Mutating an antibody Fv against UPF0122 protein KQ78_00740

Target, from Candidatus Izimaplasma: MDILEKALGIIELYDLYQALLTDKQKEYFESYYFDNFSITEISENMNVSRNAIHDQLKKTVNKLNDFEEKLNLKRLGKERKNIINKLIDVSKDEEVIGLLTELKKVE

Starting Fv: VH: EVKLDETGGGLVQPGRPMKLSCVASGFSESITSLNWVRQSPEKGLEWVAQIFGFLESDETYYSDSVKGRFTISRDDSKSSVYLQMNNLRAEDMGIYYCTSRDGDIYYWGQGTLVTVSA VL: DVVMTQTPLSLPVSLGDQASISCRSSQSLVDSDGNSNLHWYLQKPGQSPKLLIYKASNRASGVPDRFSGSGSGTDFTLKISRVEAEDLGVYFCSQEYGTTITFGGGTKLEIK

Backbone model:
């Protein structure tokens, strides 16, 4: 449970920021987190040492955390959704609710 | 001053267990990668086990000579890595080092002696 | 496992001599990035091993420039241009490319 929650957290950052990563960083990340390959399996598949895979994965995760620390797309997105949900909850105007629902889809 | 300190060695009878500890000090981050390497006059330096800790998922690897008998584990709250050695044999005797790497910098502890004798 | 073979086992020298130590691997250590995953260590008496050269040719921090590493694939050489007393000890090569980590048998650098 806790292991799954932490993995989902870093995957969420990947979804937000992957355009800022190199193709090699994305390939290693996806092999490990999406395809469930071990470091050894990636090492064999990519013909690169286990240390190199580990170093690159660590750098990639650190970069994703640094992007969120500086850009806050996850935090601000969550805050916007919370405010939109509260507005939907208190509104009685169906046109306003419709507009808020559409705004919630903007990411 | 980054240091690795091995403890837990000593005299043990064949077939008995022993647990080694490696405590990291002076690191600014949790240990994410560590190896145990042993040294004996007969075999020289011999890799024993490796742990990669990455977020919440640990990957562990063992030499064939210890697979099934030894277990490497870590406790980040204590900045420690452990080697649980079960069913010790005479060929397991030697000085055990923990080693860690941070980029181009390699850290080795001072070693702890494991003696297996009836 | 990748077998690492070092020669010579013992290398007697006079201070100021050049020394050359060979390491051969049973398979190529070159990865897809072009790195040779071969490292050199020095173990002085009573001490743990210390890294000298990583990835065949890169000197670790604080290592004097009289140490140089060369080679690629399966054949690697460590050279010491002018041996000093502090260089005496046992030199090991290692590989971390395969599924296991393996070490050469060592070369003892000693005074004639």

The site was mostly helical. In the starting model, the heavy chain (HC) lay along target R50 to V61 and reached K6, Y33 and S38 to T40, while the light chain (LC) met target K24, T40 and the stretch from M46 to N51. Numbering is sequential along each chain, and residues without a chain label are the target's. All structures and binding outcomes were computed, and none was measured.

The first mutant combined HC F52S and LC D33Y. HC F52 had packed against I39, R50 and H54, and LC D33 had formed a salt bridge with K24. With both mutations, binding would probably be badly compromised. No reliable pose emerged. Losing the ring, the charge pair or both could have been responsible.

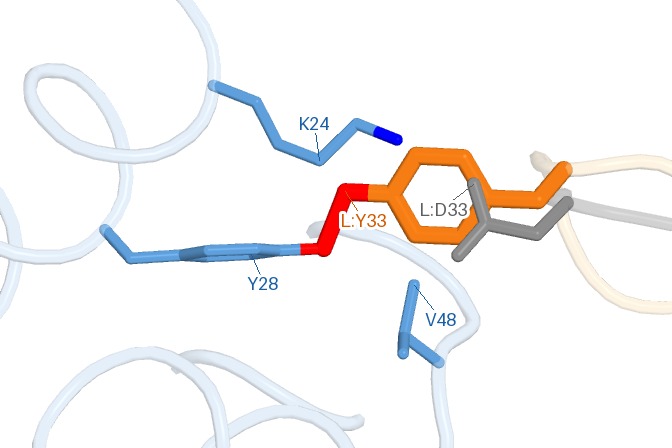
LC D33Y near target K24, Y28 and V48, with the old side chain gray, the new one orange and target residues blue. Each close-up shows one of several predicted models, with close polar atoms joined by dashes; the text goes by what most predictions agree on, which may be fewer bonds.

HC F52N was paired with HC E59T, at a glutamate that had rested on S38 and I39 and hydrogen-bonded to the I39 backbone. Once these were in place, the Fv was predicted to bind more loosely. Its placement was uncertain, though shortening two side chains that both reached I39 may have left that patch unsupported.

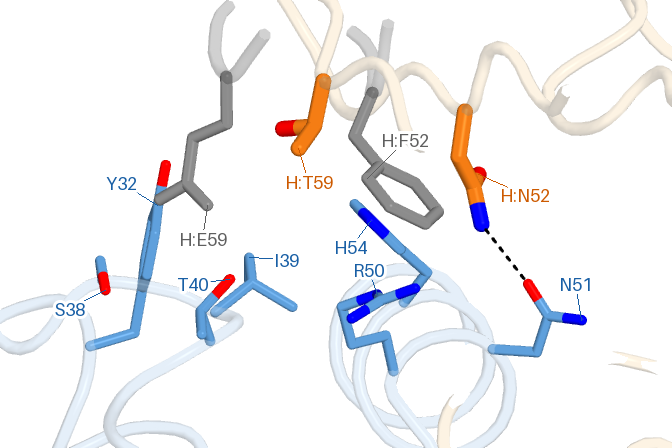
HC F52N and E59T with target S38, I39, T40, R50 and H54.

HC L55Y replaced a leucine lying against Y33, and LC N37S an asparagine that only grazed S49. Adding the pair was expected to weaken binding. The model gave no dependable pose, so crowding by the larger tyrosine remained a guess.

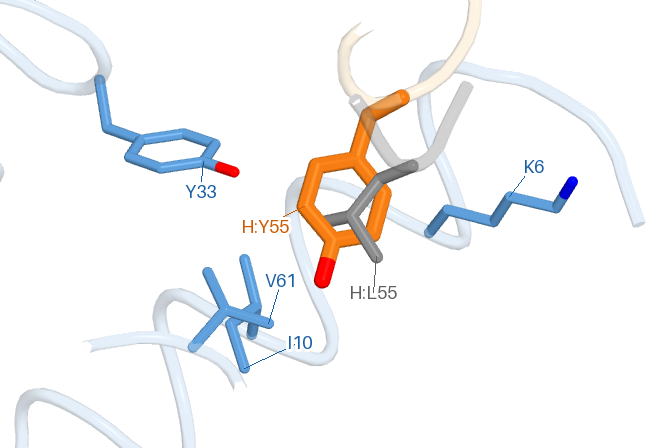
HC L55Y with target K6, I10, Y33 and V61.

HC F52G removed the side chain against I39, R50 and H54, while LC E96P replaced a hydrogen-bond partner of N51. Binding would probably suffer greatly if both were made. The complex could not be modelled with confidence. Glycine offers no side-chain packing and proline constrains a loop, so either could have done the damage.

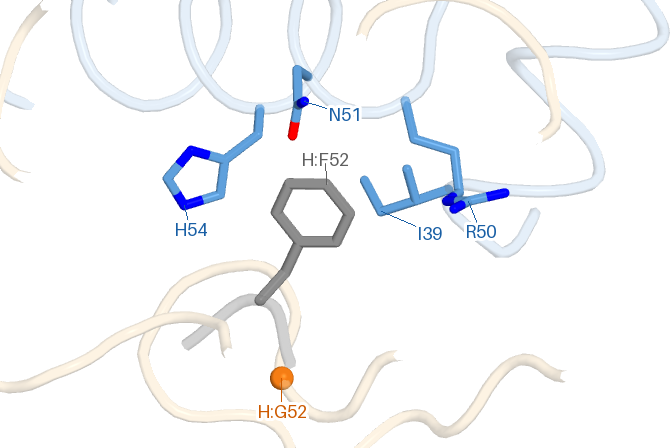
HC F52G with target I39, R50, N51 and H54.

HC G103D came with LC T99E. The glycine had made no lasting contact, while the threonine had packed on T40 and hydrogen-bonded to R50 through its backbone. This mutant was predicted to bind more tightly and became the working design. HC D103 formed a salt bridge with K59, neighbouring HC D102 gained one with K58, and HC Q50 bonded to N51. LC E99 kept the backbone bond. Pairing with the lysines plausibly outweighed the like charges now close together, HC D103 by D55 and LC E99 by E44, but neither mutation was tested alone.

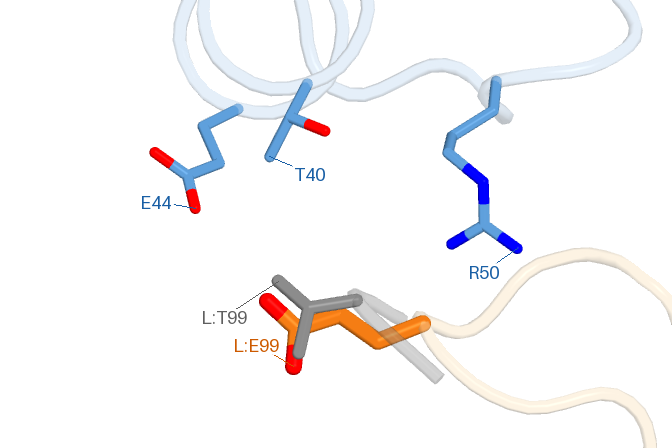
LC T99E with target T40, E44 and R50.

LC D31S changed an aspartate that sat against V48. Adding it made predicted binding weaker. The serine held no stable contact, and the bridge from LC D33 to K24 disappeared too, suggesting that the aspartate helped position this CDR-L1 loop.

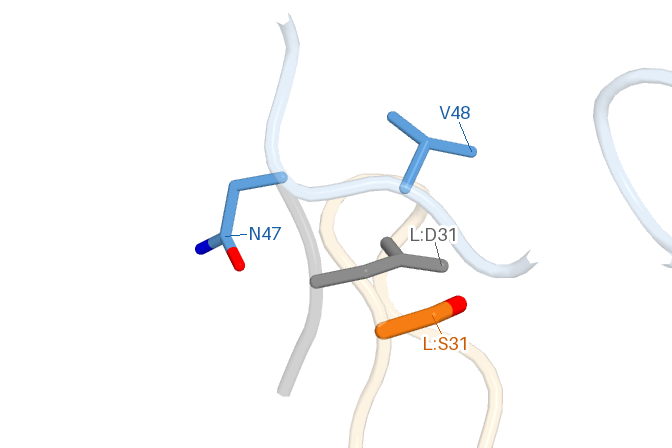
LC D31S with target N47 and V48.

HC F54S and LC E99V followed. The phenylalanine had packed against K58 and V61, and the glutamate had sat near E44 with its backbone bonded to R50. These mutations would probably impair binding. The serine only brushed Y32, and HC T32 lost its packing on K58. Valine kept the backbone bond and removed the like charge, so the missing ring seemed the likelier cause.

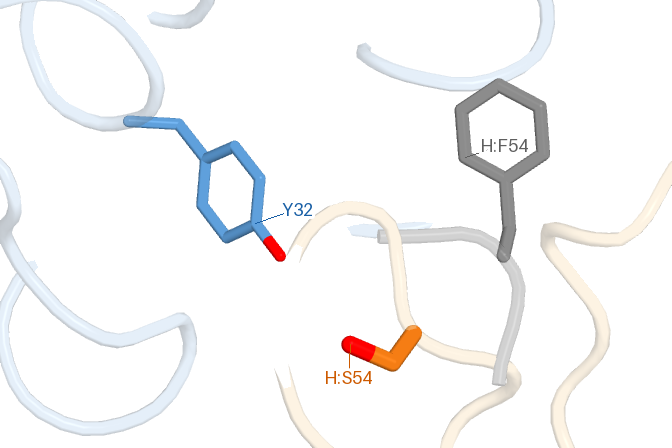
HC F54S near target Y32, with the old binder laid onto the new pose.

HC F54S, again removing the ring from K58 and V61, was combined with HC E59D, at the contact with S38 and I39. The modelled Fv then bound more loosely. The serine scarcely reached H54, and the aspartate skimmed Y32 and I39 without the bond to the I39 backbone. Aspartate keeps the charge but is one carbon shorter, so reach may have mattered.

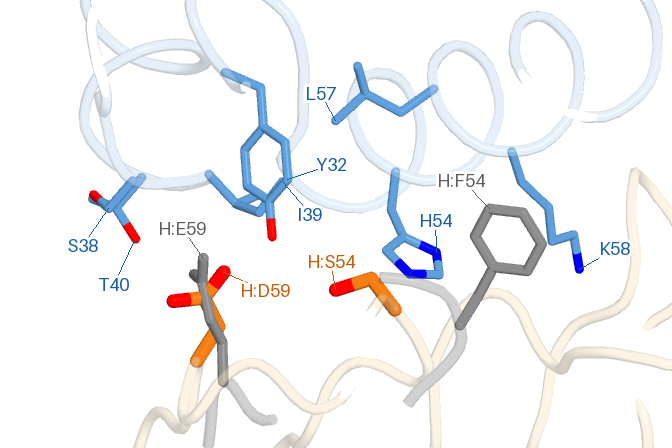
HC E59D and F54S with target Y32, S38, I39, H54 and K58.

HC F52W, made alone, enlarged the ring that met I39, R50 and H54. It was expected to weaken binding. Tryptophan packed on N51 and H54 instead, HC T32 lost its hold on H54, and HC D103 lost its bridge to K59. The indole was probably too bulky to fit without displacing its neighbours.

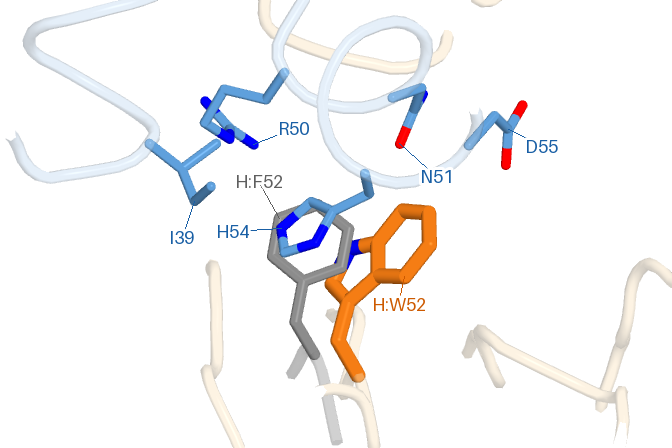
HC F52W with target I39, R50, N51, H54 and D55.

HC F52L and HC F54E replaced both phenylalanines, one against I39, R50 and H54 and the other against K58 and V61. Binding would probably be about the same, and the pair was not kept. Leucine still covered I39 and H54, the glutamate bridged to K6 and K58, and the HC G53 backbone bonded to H54. These gains may have offset the lost contacts of HC T32 with H54 and HC D102 with K58.

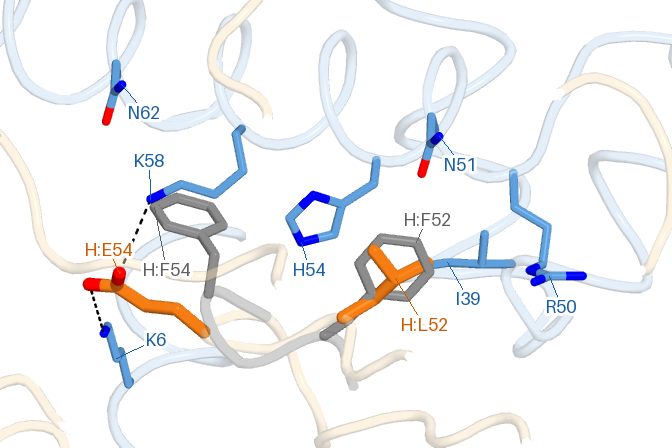
HC F52L and F54E with target K6, I39, H54 and K58.

HC F52W, at the same I39, R50 and H54 patch, was joined by HC E56D, where glutamate had packed on I3 and K6. The resulting Fv was predicted to bind less tightly. The aspartate made a salt bridge with K6, but tryptophan again shifted toward N51. Bonds from HC T32 to H54, HC E59 to I39 and HC D102 to K58 were lost, consistent with too much bulk at HC 52.

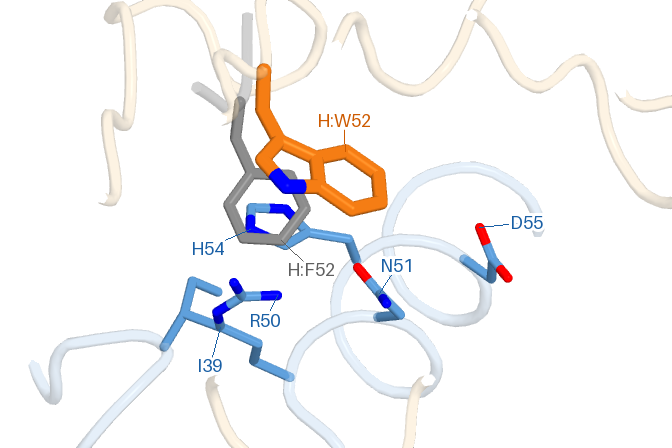
HC F52W with target I39, R50, N51, H54 and D55.

HC F54K alone put lysine in place of the ring on K58 and V61. This was expected to make binding weaker. No trustworthy pose was found. Since glutamate there had paired with K6 and K58, repulsion from those lysines, on top of lost packing, was a reasonable inference.

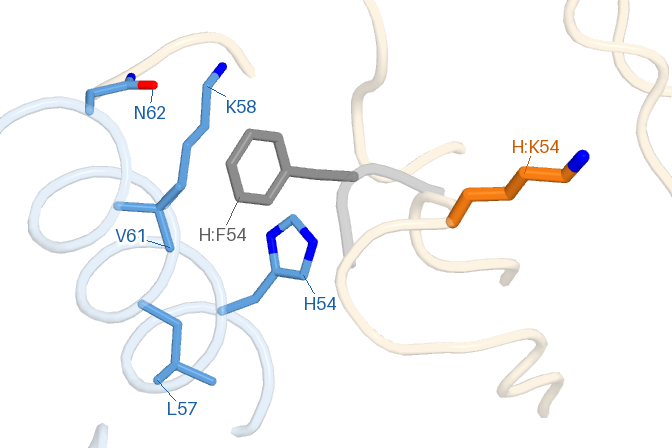
HC F54K laid onto the earlier design's pose, with target H54, L57, K58 and V61.

Next came HC F52L with HC L55E. The phenylalanine had covered I39, R50 and H54, and the leucine by now lay against Y32, H54 and L57. Together they would probably improve binding, and this became the working design. HC L52 packed on R50 and H54, HC E55 hydrogen-bonded to Y33, the HC G53 backbone bonded to H54, and HC F54 gained Y32 and Y33. Although HC T32 and LC D31 lost some packing, CDR-H2 seemed to settle better as a whole. The credit could not be divided between the mutations.

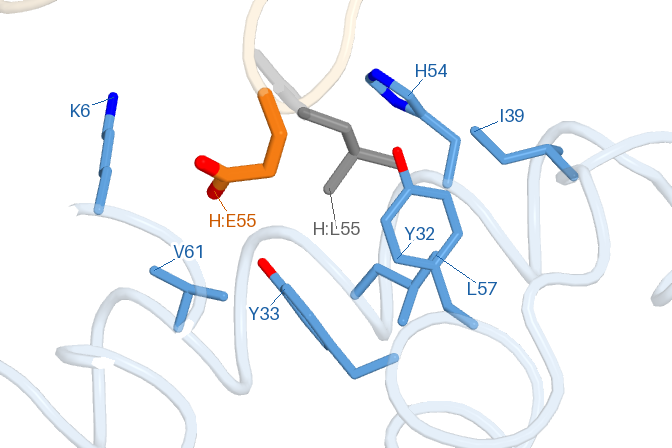
HC L55E with target Y32, Y33, H54 and L57.

HC L52R changed the leucine on R50 and H54, and LC G98V a glycine just within reach of R50. With these in place, the Fv was predicted to bind far more loosely. There was no convincing pose. Arginine may have repelled R50, or valine may have strained CDR-L3.

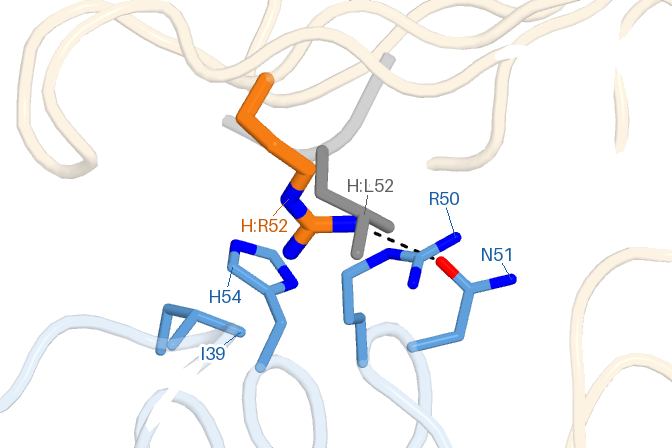
HC L52R with target I39, R50, N51 and H54.

HC R101Y was made with LC Y97L. The arginine had packed on N51 and bridged to D55, and the tyrosine had packed on and hydrogen-bonded to N47. Adding both left predicted binding little different, and they were not carried forward. HC Y101 lay against N51 and D55, LC L97 against N47 and V48, and HC S33 bonded to N51. These contacts apparently made up for the lost polar ones, including the bond from HC E55 to Y33.

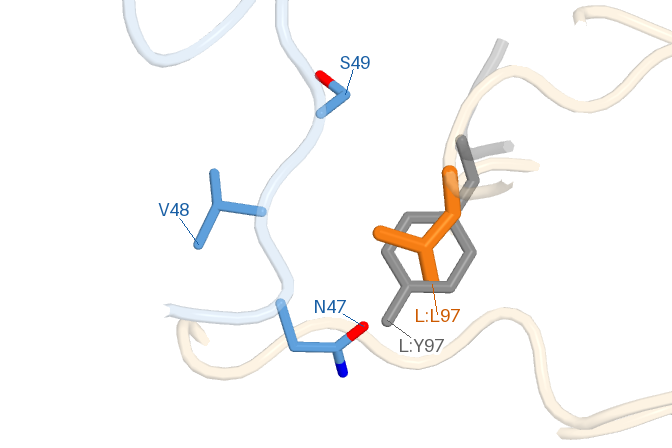
LC Y97L with target N47, V48 and S49.

HC E29S removed a salt bridge partner of K58. Binding would probably be largely untouched, and the working design kept its glutamate. Serine made no persistent contact, while HC R101 gained a bond to the N51 backbone. That may have compensated, or the bridge may have been worth little.

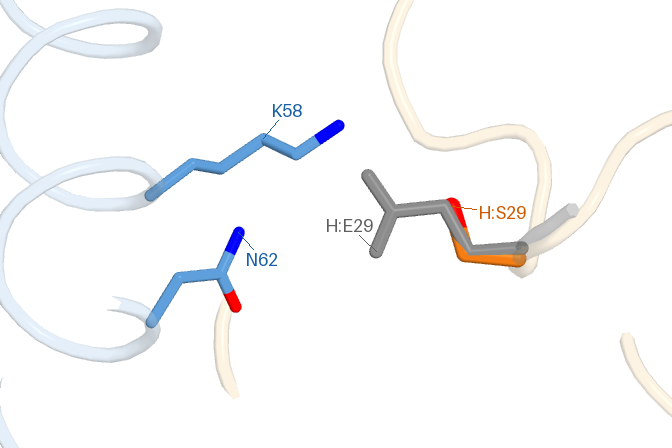
HC E29S with target K58 and N62.

HC S33N lengthened a residue that had only skirted N51 and H54. Once it was introduced, the modelled Fv bound more tightly, making this the working design. The asparagine hydrogen-bonded to N51, LC Y97 gained V48, and the LC G98 backbone bonded to R50. HC R101 lost its bridge to D55, and LC D33 a bond to Y28. The amide's longer reach probably secured N51 and helped seat CDR-L3.

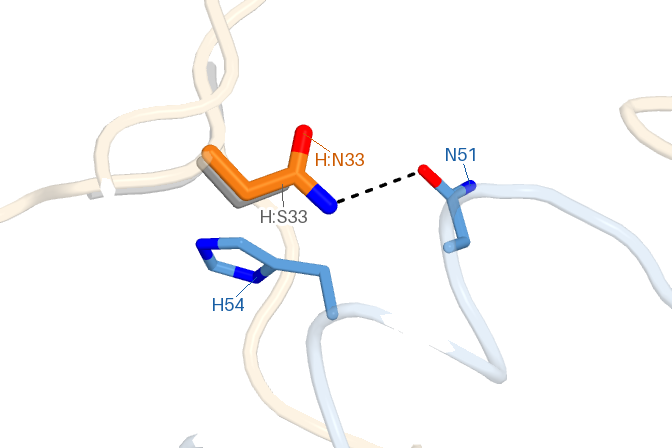
HC S33N with target N51 and H54.

HC E29Q was combined with HC E55W. HC E29 had bridged to K58 and bonded to N62, while HC E55 now only grazed Y33 and V61. Adding the pair was expected to weaken binding. Glutamine kept little contact. Tryptophan packed on I10 and V61 and bonded to K6 through its backbone, but HC F54 moved off Y33 and V61, and HC E56 lost its bridge to K6. As serine had been tolerated at HC 29, disruption by tryptophan seemed more likely.

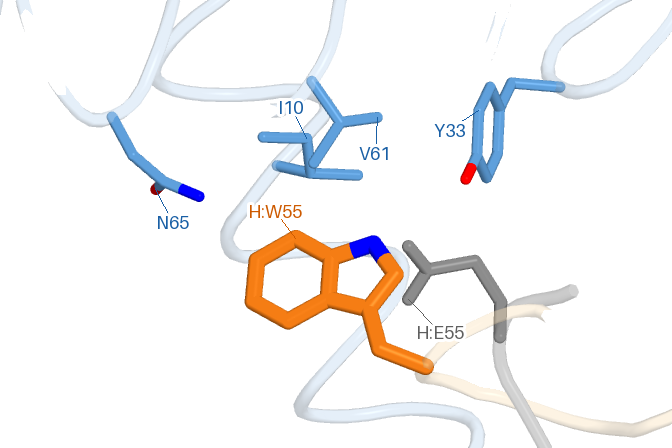
HC E55W with target I10, Y33 and V61.

The best design carried HC S33N, F52L, L55E and G103D with LC T99E. Its modelled interface was confident, and it was predicted to bind far better than the start.

Final Fv: VH: EVKLDETGGGLVQPGRPMKLSCVASGFSESITNLNWVRQSPEKGLEWVAQILGFEESDETYYSDSVKGRFTISRDDSKSSVYLQMNNLRAEDMGIYYCTSRDDDIYYWGQGTLVTVSA VL: DVVMTQTPLSLPVSLGDQASISCRSSQSLVDSDGNSNLHWYLQKPGQSPKLLIYKASNRASGVPDRFSGSGSGTDFTLKISRVEAEDLGVYFCSQEYGETITFGGGTKLEIK

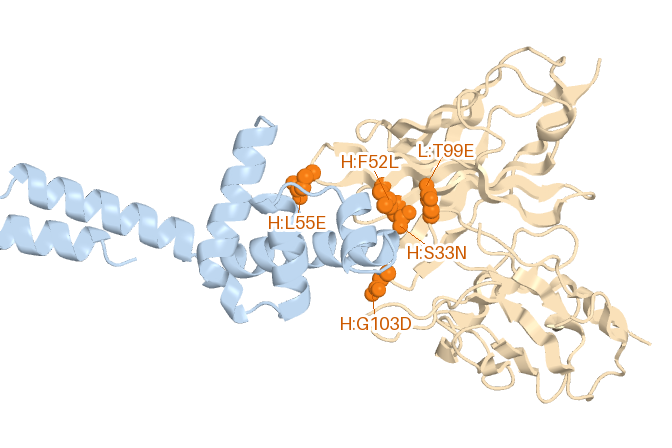
The final complex, with the target pale blue, the binder pale orange and side chains that differ from the start as orange spheres.

Against this target, the predictions favored a medium-sized hydrophobic side chain, leucine or phenylalanine, at HC 52 on R50 and H54. They favored phenylalanine at HC 54 against Y32, Y33, L57, K58 and V61, although glutamate was tolerated alongside HC L52. N51 suited hydrogen-bonding partners, with asparagine at HC 33 joining HC Q50 and LC E96. The favored design met the lysines with acids: HC D102 at K58, HC D103 at K59, HC E56 at K6 and LC D33 at K24. It also kept glutamate's reach at HC 59 for S38 to T40, and aspartate at LC 31. The salt bridges of HC E29 and HC R101 appeared dispensable.

The predictions argued against tryptophan at HC 52, lysine at HC 54 and serine at LC 31. Small or basic residues at HC 52, serine at HC 54 and large aromatics at HC 55 also fared poorly, though only in double mutants, so those cautions are less certain.